# A nanobody against a bacterial anti-sigma factor antagonist

The surface this nanobody covered on its target, a bacterial anti-sigma factor antagonist, comprised one face of a helix, the end of a second helix and the loop that follows. Hydrophobic side chains and exposed glycines lay there alongside several acidic residues.

Target sequence: MDSNKFTEQELTGHISLITLGNMLDNYNAEQLVQAILRAQERDFKYIIIDCERLEFLSSAGVGAILGTIETSRESGGDIILCNLSGTIAHVLQVLDLHDFLTTAATRQEALAICGAKQGSPS

Starting nanobody: DVQLQASGGGSVQAGGSLRLSCVASQNIFSKSLNGWYRQVPGSQRERVALIARRFTLYAGSVEGRFTISRDNAKNSIYLQMNNLKPEDSAVYYCRAGNGKSYWGQGTQVTVSS

Predicted structure:
């Protein structure tokens, strides 16, 4: 079984969930972009990226998230990262992105953020 | 409301350099996802460079030749364009986004052989 395979599924409240494998590199970054674009084309305004398995995040991976997040935010939604390991959280902190990106400790907290934001104008 | 003003375009020969500037009416670039985009007539606008906090990313066609930068004190972002090629000719637009998209009016870059 390919432990680095992405999965995509729809959650309650019209929220797209993308679950990452153990690395986000040059090949995976393009897969992530396509998964996000598919969700956005299906009018999912909130996209949760579950990073529980994620152990390695490249600049291409960061670029995939940043290169697509504006479409979600312009629609009144967001892309939310959850279950960040300490290592991955540190990468984002070094880039000074830790408070630019929306993060949650757990998937449940990410869902709660989506619920709270759906009542706010963008 | 935030307004962005792009400038610095012009005509140069291949191999030349230009520096584009984009000035915001308010302090927005420190907190937003910023970029430079370009468009030739009949084509879709393409992202050339992106800057958010300490992260930068470039289109493959300009990597190593173009540099995006931000000066928060001047409410400005810049695009330094070196070793320009005829295929870089386009109208260049700056953008800032933080839940809402703000665009500059564009500045023409023309690179002749």
């Amino acid at each position: 079984m390919d432990s680095n395979k992405f999965t995509e599924q729809e959650l309650t409240g019209h929220i797209s969930l993308i679950t990452l494998g153990n690395m986000l590199d040059n090949y995976n970054a393009e897969q992530l972009v396509q998964a996000i674009l598919r969700a956005q084309e299906r009018d999912f305004k909130y996209i949760i990226i579950d990073c529980e398995r994620l152990e390695f995040l490249s600049s291409a991976g960061v670029g995939a998230i940043l290169g697509t997040i504006e479409t979600s935010r312009e629609s009144g939604g967001d892309i939310i990262l959850c279950n960040l390991s300490g290592t991955i959280a540190h990468v984002l902190q070094v880039l000074d992105l830790h408070d630019f990106l929306t993060t949650a400790a757990t998937r449940q907290e990410a869902l709660a953020i989506c619920g709270a934001k759906q009542g706010s104008p963008s | 409301d935030v307004q962005l003003q792009a400038s610095g375009g012009g005509s140069v020969q291949a191999g030349g350099s230009l520096r584009l500037s984009c000035v915001a009416s308010q302090n927005i670039f420190s907190k937003s996802l910023n970029g430079w985009y370009r468009q030739v007539p009949g084509s879709q606008r393409e992202r050339v460079a992106l800057i958010a906090r300490r992260f930068t990313l470039y289109a493959g066609s300009v990597e190593g030749r173009f540099t995006i930068s931000r000066d928060n004190a001047k409410n400005s972002i810049y695009l330094q364009m070196n070793n320009l090629k005829p295929e870089d000719s386009a109208v260049y637009y700056c953008r800032a986004g933080n839940g809402k998209s703000y665009w500059g009016q564009g500045t023409q870059v023309t690179v002749s052989s």

Nothing here was measured: the structures were predicted, and every effect on binding was judged from a computed assessment of the interface. Numbering runs sequentially along each chain and follows no antibody scheme. Each candidate was made from the incumbent, the best design so far, and compared with it. Substitutions always refer to the nanobody.

## The CDR loops around the site

The first candidate carried G97Y, at a CDR3 glycine with no steady target contact. It ranked far worse than the starting design. No reliable pose emerged, so the cause was uncertain, although the loop may have needed glycine's flexibility or small size.

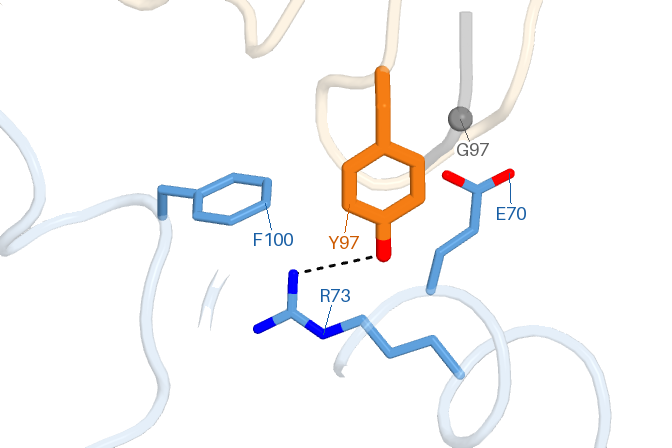
G97Y near target E70, R73 and F100, with the old side chain gray, the new one orange and target residues blue. Each close-up shows one of several predicted models, with close polar atoms joined by dashes; the description keeps to bonds found in a majority of the models.

The next combined S32K in CDR1 with R54T in CDR2. S32 only grazed target F100, while R54 hydrogen-bonded to the backbones of target V94 and L95 and packed against L95 and D96. The pair was predicted to be strongly deleterious. The complex could not be modelled confidently; R54 had more contacts to lose, but either substitution could have been responsible.

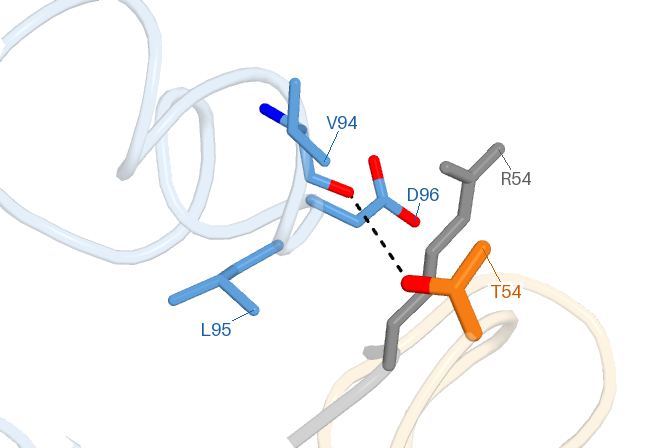
R54T beside target V94, L95 and D96.

L33T and S101A came together. L33 in CDR1 rested on target L66, E70 and F100, and S101 in CDR3 hydrogen-bonded to target E74. This candidate ranked better and became the incumbent. T33 only brushed those residues and I69, A101 bonded to E74 through its backbone, and the nanobody's F55 gained contact with target L95. A smaller residue at 33 may have let the nanobody settle differently, though neither substitution was tested alone.

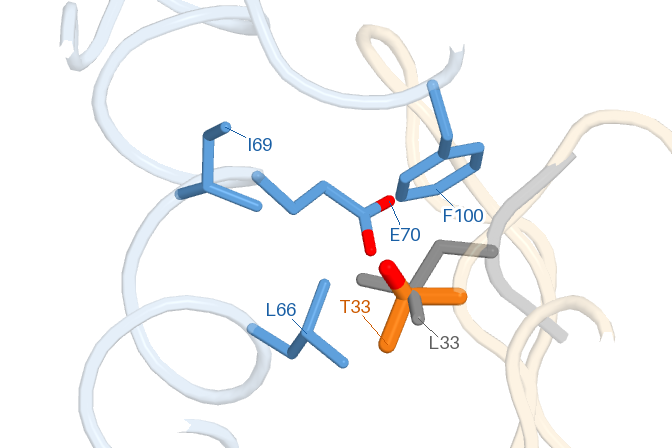
L33T among target L66, I69, E70 and F100.

## CDR2 across the acidic loop and hydrophobic patch

R53K altered an arginine that formed salt bridges with target D96 and D99, hydrogen-bonded to the D96 backbone and packed on D96, L97 and F100. Despite conserving charge, it ranked far worse. Lysine still lay against D96 and L97 but lost both salt bridges, the hydrogen bond and the F100 contact. Arginine's longer reach and flat guanidinium group, which can donate several hydrogen bonds at once, probably mattered.

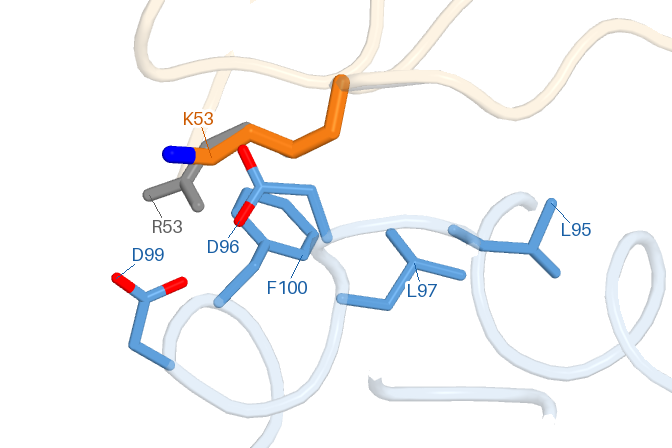
R53K with target L95, D96, L97, D99 and F100.

F55L replaced a ring that lay across target S59, V62, G63, L66 and L95. The prediction was strongly deleterious. Leucine retained all those partners except G63. Because glycine has no side chain, it leaves a shallow space on a helix, which a broad ring plausibly covered better than leucine could.

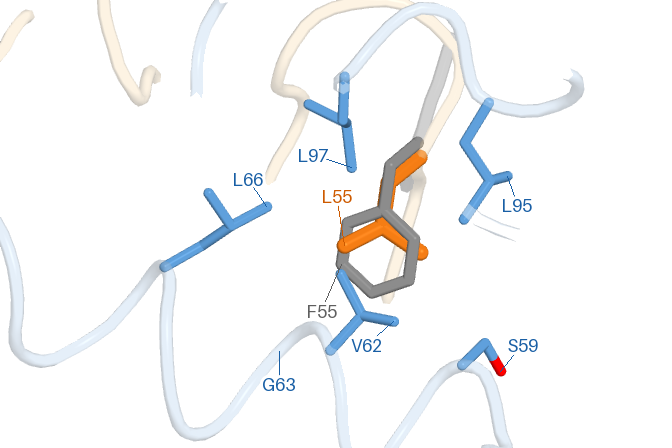
F55L facing target S59, V62, G63, L66, L95 and L97.

R54G removed the side chain of the residue that held the backbones of target V94 and L95 and leaned on L95 and D96. This candidate fell far below the incumbent and had no dependable pose. Glycine could in principle keep the backbone-to-backbone bond with L95, so the result suggested a need for the side chain's contacts, or for a less flexible CDR2.

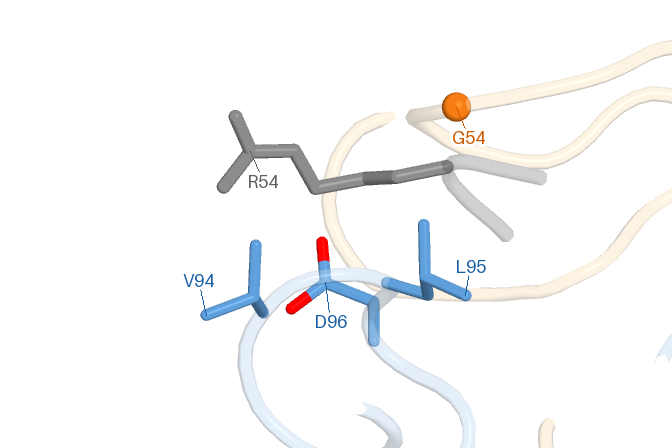
R54G next to target V94, L95 and D96.

R53I put a branched hydrophobic residue in place of the arginine bridging target D96 and D99. It ranked far worse, with no confident placement on the target. Isoleucine could offer those carboxylates neither charge nor side-chain hydrogen bonds.

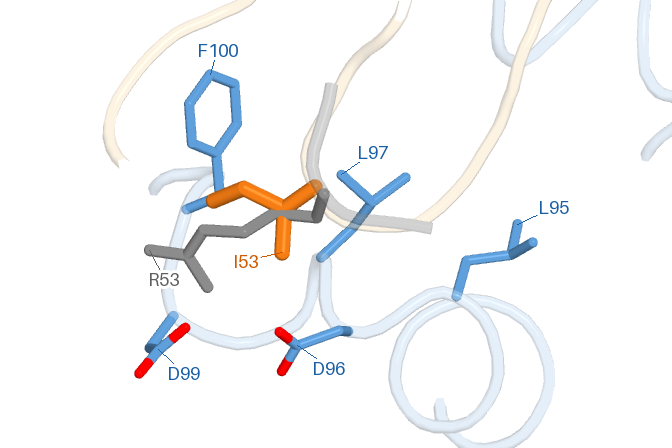
R53I, laid onto the earlier design's pose, with target L95, D96, L97, D99 and F100.

R53L placed leucine at the same position, where arginine also packed on target L97 and F100. It was predicted to be strongly deleterious, and the pose was again unresolved. Hydrophobic packing alone apparently could not replace arginine's polar network.

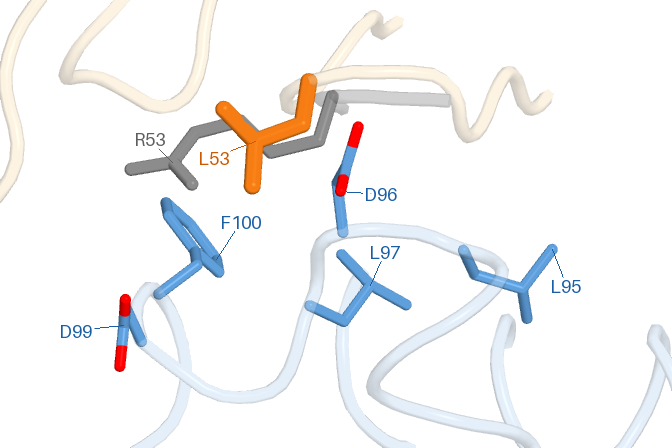
R53L near target L95, D96, L97, D99 and F100.

## The flanks of the hydrophobic patch

A52I was paired with K100N. A52 in CDR2 touched target L66 and F100, and K100 in CDR3 barely reached target E74. The candidate ranked worse. I52 added contact with target L97 and N100 stayed marginal, but the nanobody's R53 lost its packing on F100 and R54 lost its bond to V94. Isoleucine may have crowded its neighbours, although removing a positive charge near E74 could also have contributed.

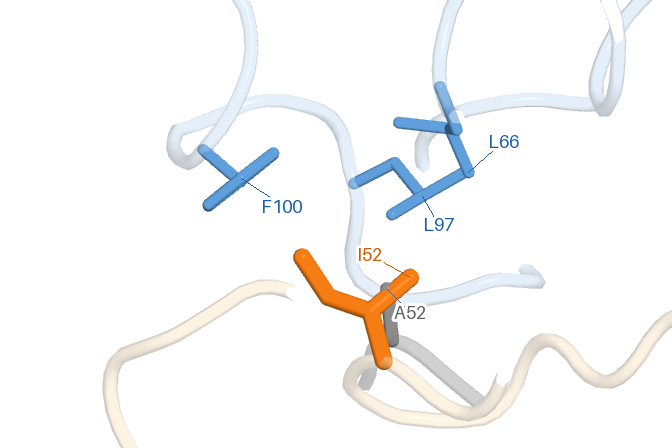
A52I against target L66, L97 and F100.

K31N and Y58L changed a CDR1 lysine that skimmed target F100 and a CDR2 tyrosine with no persistent contact. Together they were predicted to be beneficial, and both were carried forward. Neither new residue engaged the target more closely, though the nanobody's framework residue R47 gained packing on target G67. The contacts did not clearly explain the improvement.

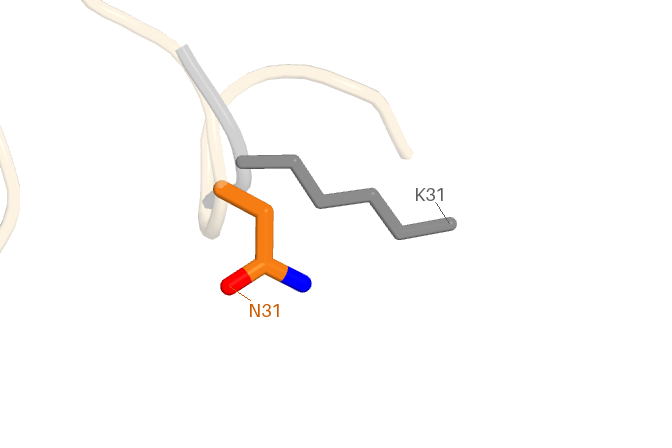
K31N, with no target residue close enough to be drawn.

L50D introduced a charge where the CDR2 leucine packed on target L66. It ranked far worse. Aspartate made no steady contact, and the nanobody's R47 lost its packing on target G67. A carboxylate is costly to shield from water, and this nonpolar surface probably offered nothing in return.

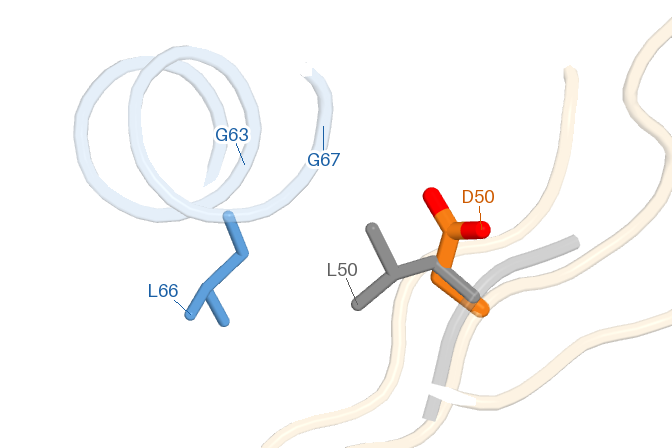
L50D near target G63, L66 and G67.

## Both sides of the footprint

R53Y and A101Y placed tyrosines at the arginine that gripped target D96 and D99 and at the alanine that by then packed on target E74. The prediction was strongly deleterious. The nanobody adopted a different pose, with Y53 bonding to target E30 and touching A60, and Y101 lying on target V94 and L95. These contacts replaced the original arrangement, perhaps because the arginine anchor was gone.

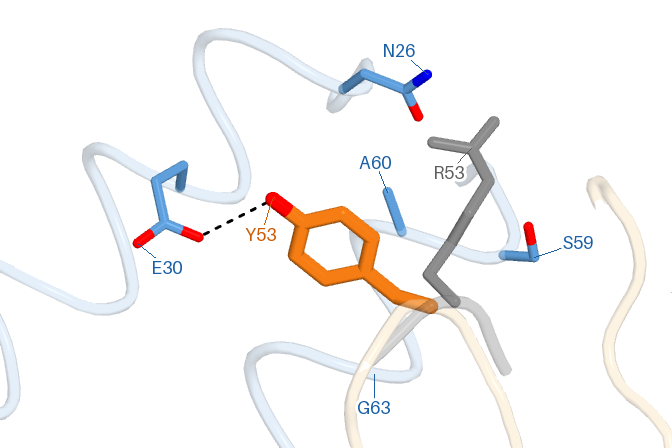
R53Y, with the old binder laid onto the new pose, near target N26, E30, S59, A60 and G63.

T33D came with F55W. T33 packed on target E70, and F55 covered the patch around target V62, G63 and L66. This candidate ranked far worse and yielded no trustworthy pose. Aspartate may have been repelled by E70, or tryptophan may have been too large; the pairing left the question open.

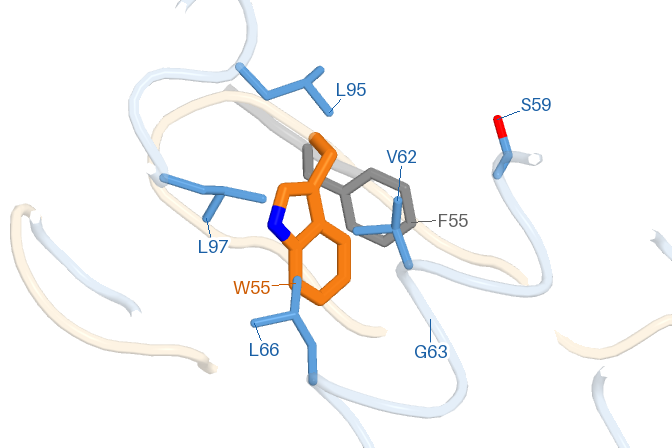
F55W, laid onto the earlier design's pose, with target S59, V62, G63, L66, L95 and L97.

## CDR2 along the first helix

L57E changed a CDR2 leucine that lightly touched target S59 and G63. It was predicted to be beneficial and joined the incumbent. Glutamate only grazed those residues and A60, while the nanobody's R47 lost its packing on target G67. A polar residue may have suited this rim position, but no new bond accounted for the gain.

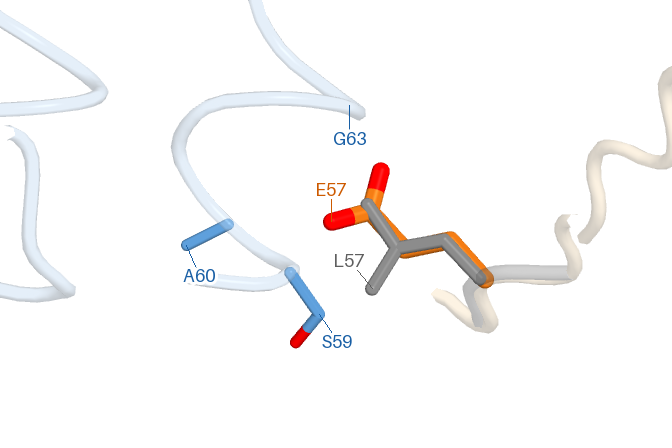
L57E beside target S59, A60 and G63.

A52V enlarged an alanine that, in this incumbent, packed only on target L66. The candidate ranked better, and the valine was kept. It reached both L66 and F100 with no contacts lost elsewhere. Valine probably filled a small hydrophobic gap, whereas the longer isoleucine, tried only with K100N, may have overfilled it.

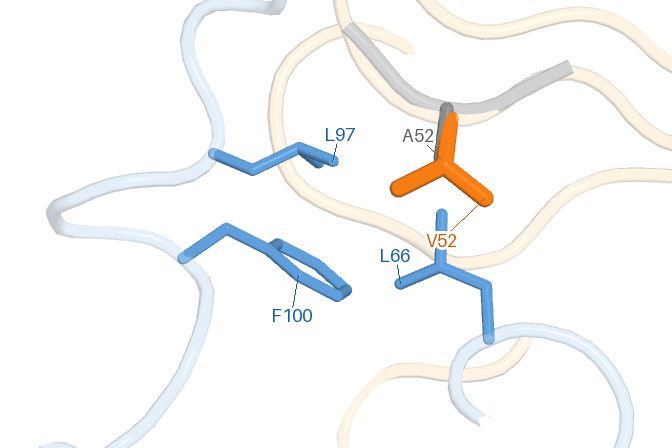
A52V with target L66, L97 and F100.

## The polar edges and the centre

R95L replaced the CDR3 arginine that formed a salt bridge with target E74. It was predicted to be deleterious. The leucine had no stable contact, and the nanobody's T33 lost its packing on target E70. New backbone hydrogen bonds from the nanobody's K100 and A101 to target E70 and E74, respectively, apparently did not compensate for the charge pair.

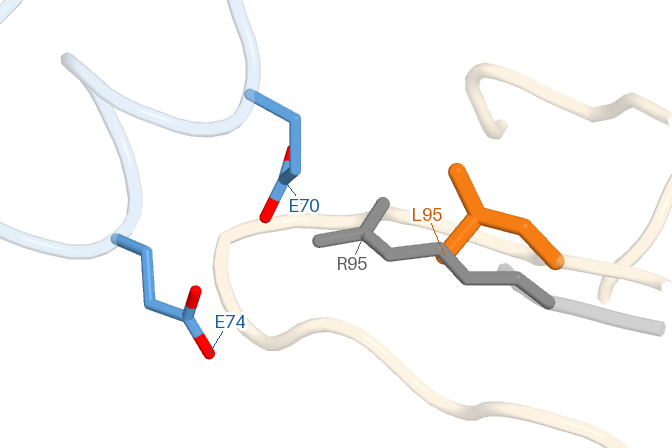
R95L near target E70 and E74.

T33R was combined with R53N. T33 sat on target E70 and F100, and R53 held its network around target D96 and D99. The candidate ranked worse. R33 kept threonine's contacts and bonded to the target L66 backbone, while N53 kept its packing and backbone bond at D96 but neither salt bridge. The nanobody's N31 and N98 also gained contacts with target F100. These interactions may explain why the decline was milder than with other replacements of R53.

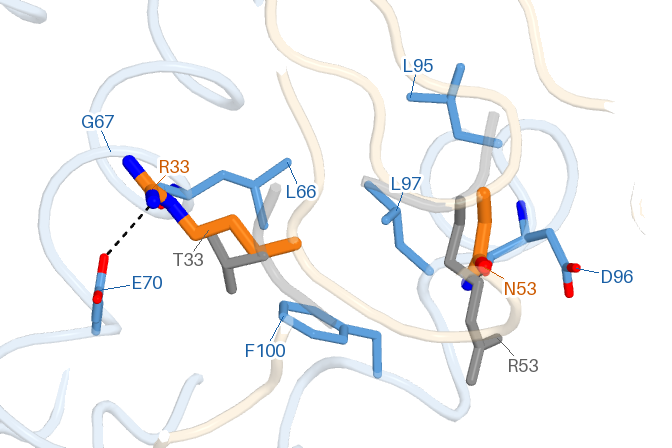
R53N and T33R with target L66, G67, E70, L95, D96, L97 and F100.

F55I and G99N altered the ring covering target S59, V62, G63 and L66 and a CDR3 glycine that brushed target R73 and E74. They ranked far worse. I55 touched V62, L66 and L95 but missed S59 and G63, N99 remained peripheral, and the nanobody's R54 lost its backbone bond to target L95. As with F55L, losing the ring was a plausible cause, though G99N could have contributed.

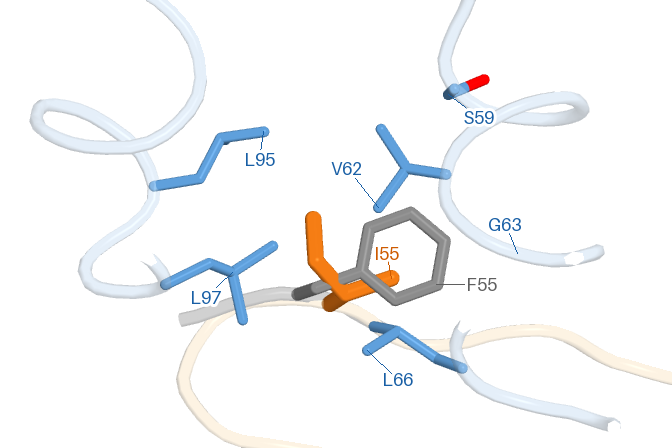
F55I facing target S59, V62, G63, L66, L95 and L97.

## What the target wanted from a binder

The best design carried K31N, L33T, A52V, L57E, Y58L and S101A. It ranked far better than the start and had a confidently predicted interface.

Final nanobody: DVQLQASGGGSVQAGGSLRLSCVASQNIFSNSTNGWYRQVPGSQRERVALIVRRFTELAGSVEGRFTISRDNAKNSIYLQMNNLKPEDSAVYYCRAGNGKAYWGQGTQVTVSS

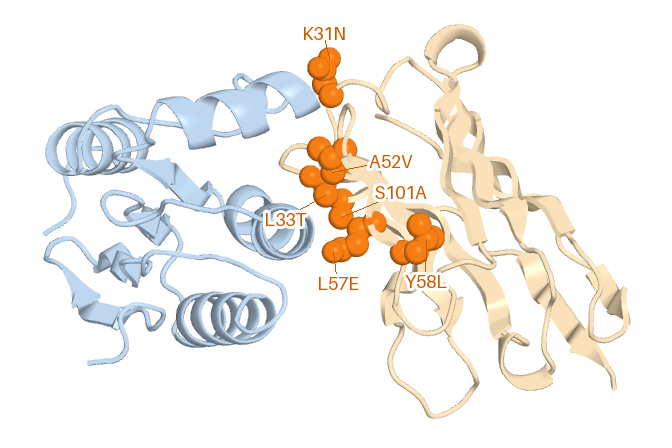
The final complex, with the target pale blue, the nanobody pale orange and side chains that differ from the start as orange spheres.

The predictions favored a hydrophobic centre flanked by arginines, built mainly from CDR2. At the centre, the nanobody's F55 laid a ring over target S59, V62, G63 and L66, L50 supplied nonpolar packing on L66, and a modest valine at 52 spanned L66 and F100. Around them, the nanobody's R53 paired with target D96 and D99, R54 held the V94 and L95 backbones, and R95 paired with E74. Its R47 bonded to the target G67 backbone, though that position was never varied.

At the nanobody's rim, the predictions favored glutamate at 57 and accommodated the small polar T33, whose individual contribution was not isolated. They argued against replacing R53, even with lysine, stripping the side chain from R54, trading F55 for an aliphatic residue, putting an acid at 50, making 95 hydrophobic or placing a bulky tyrosine at G97.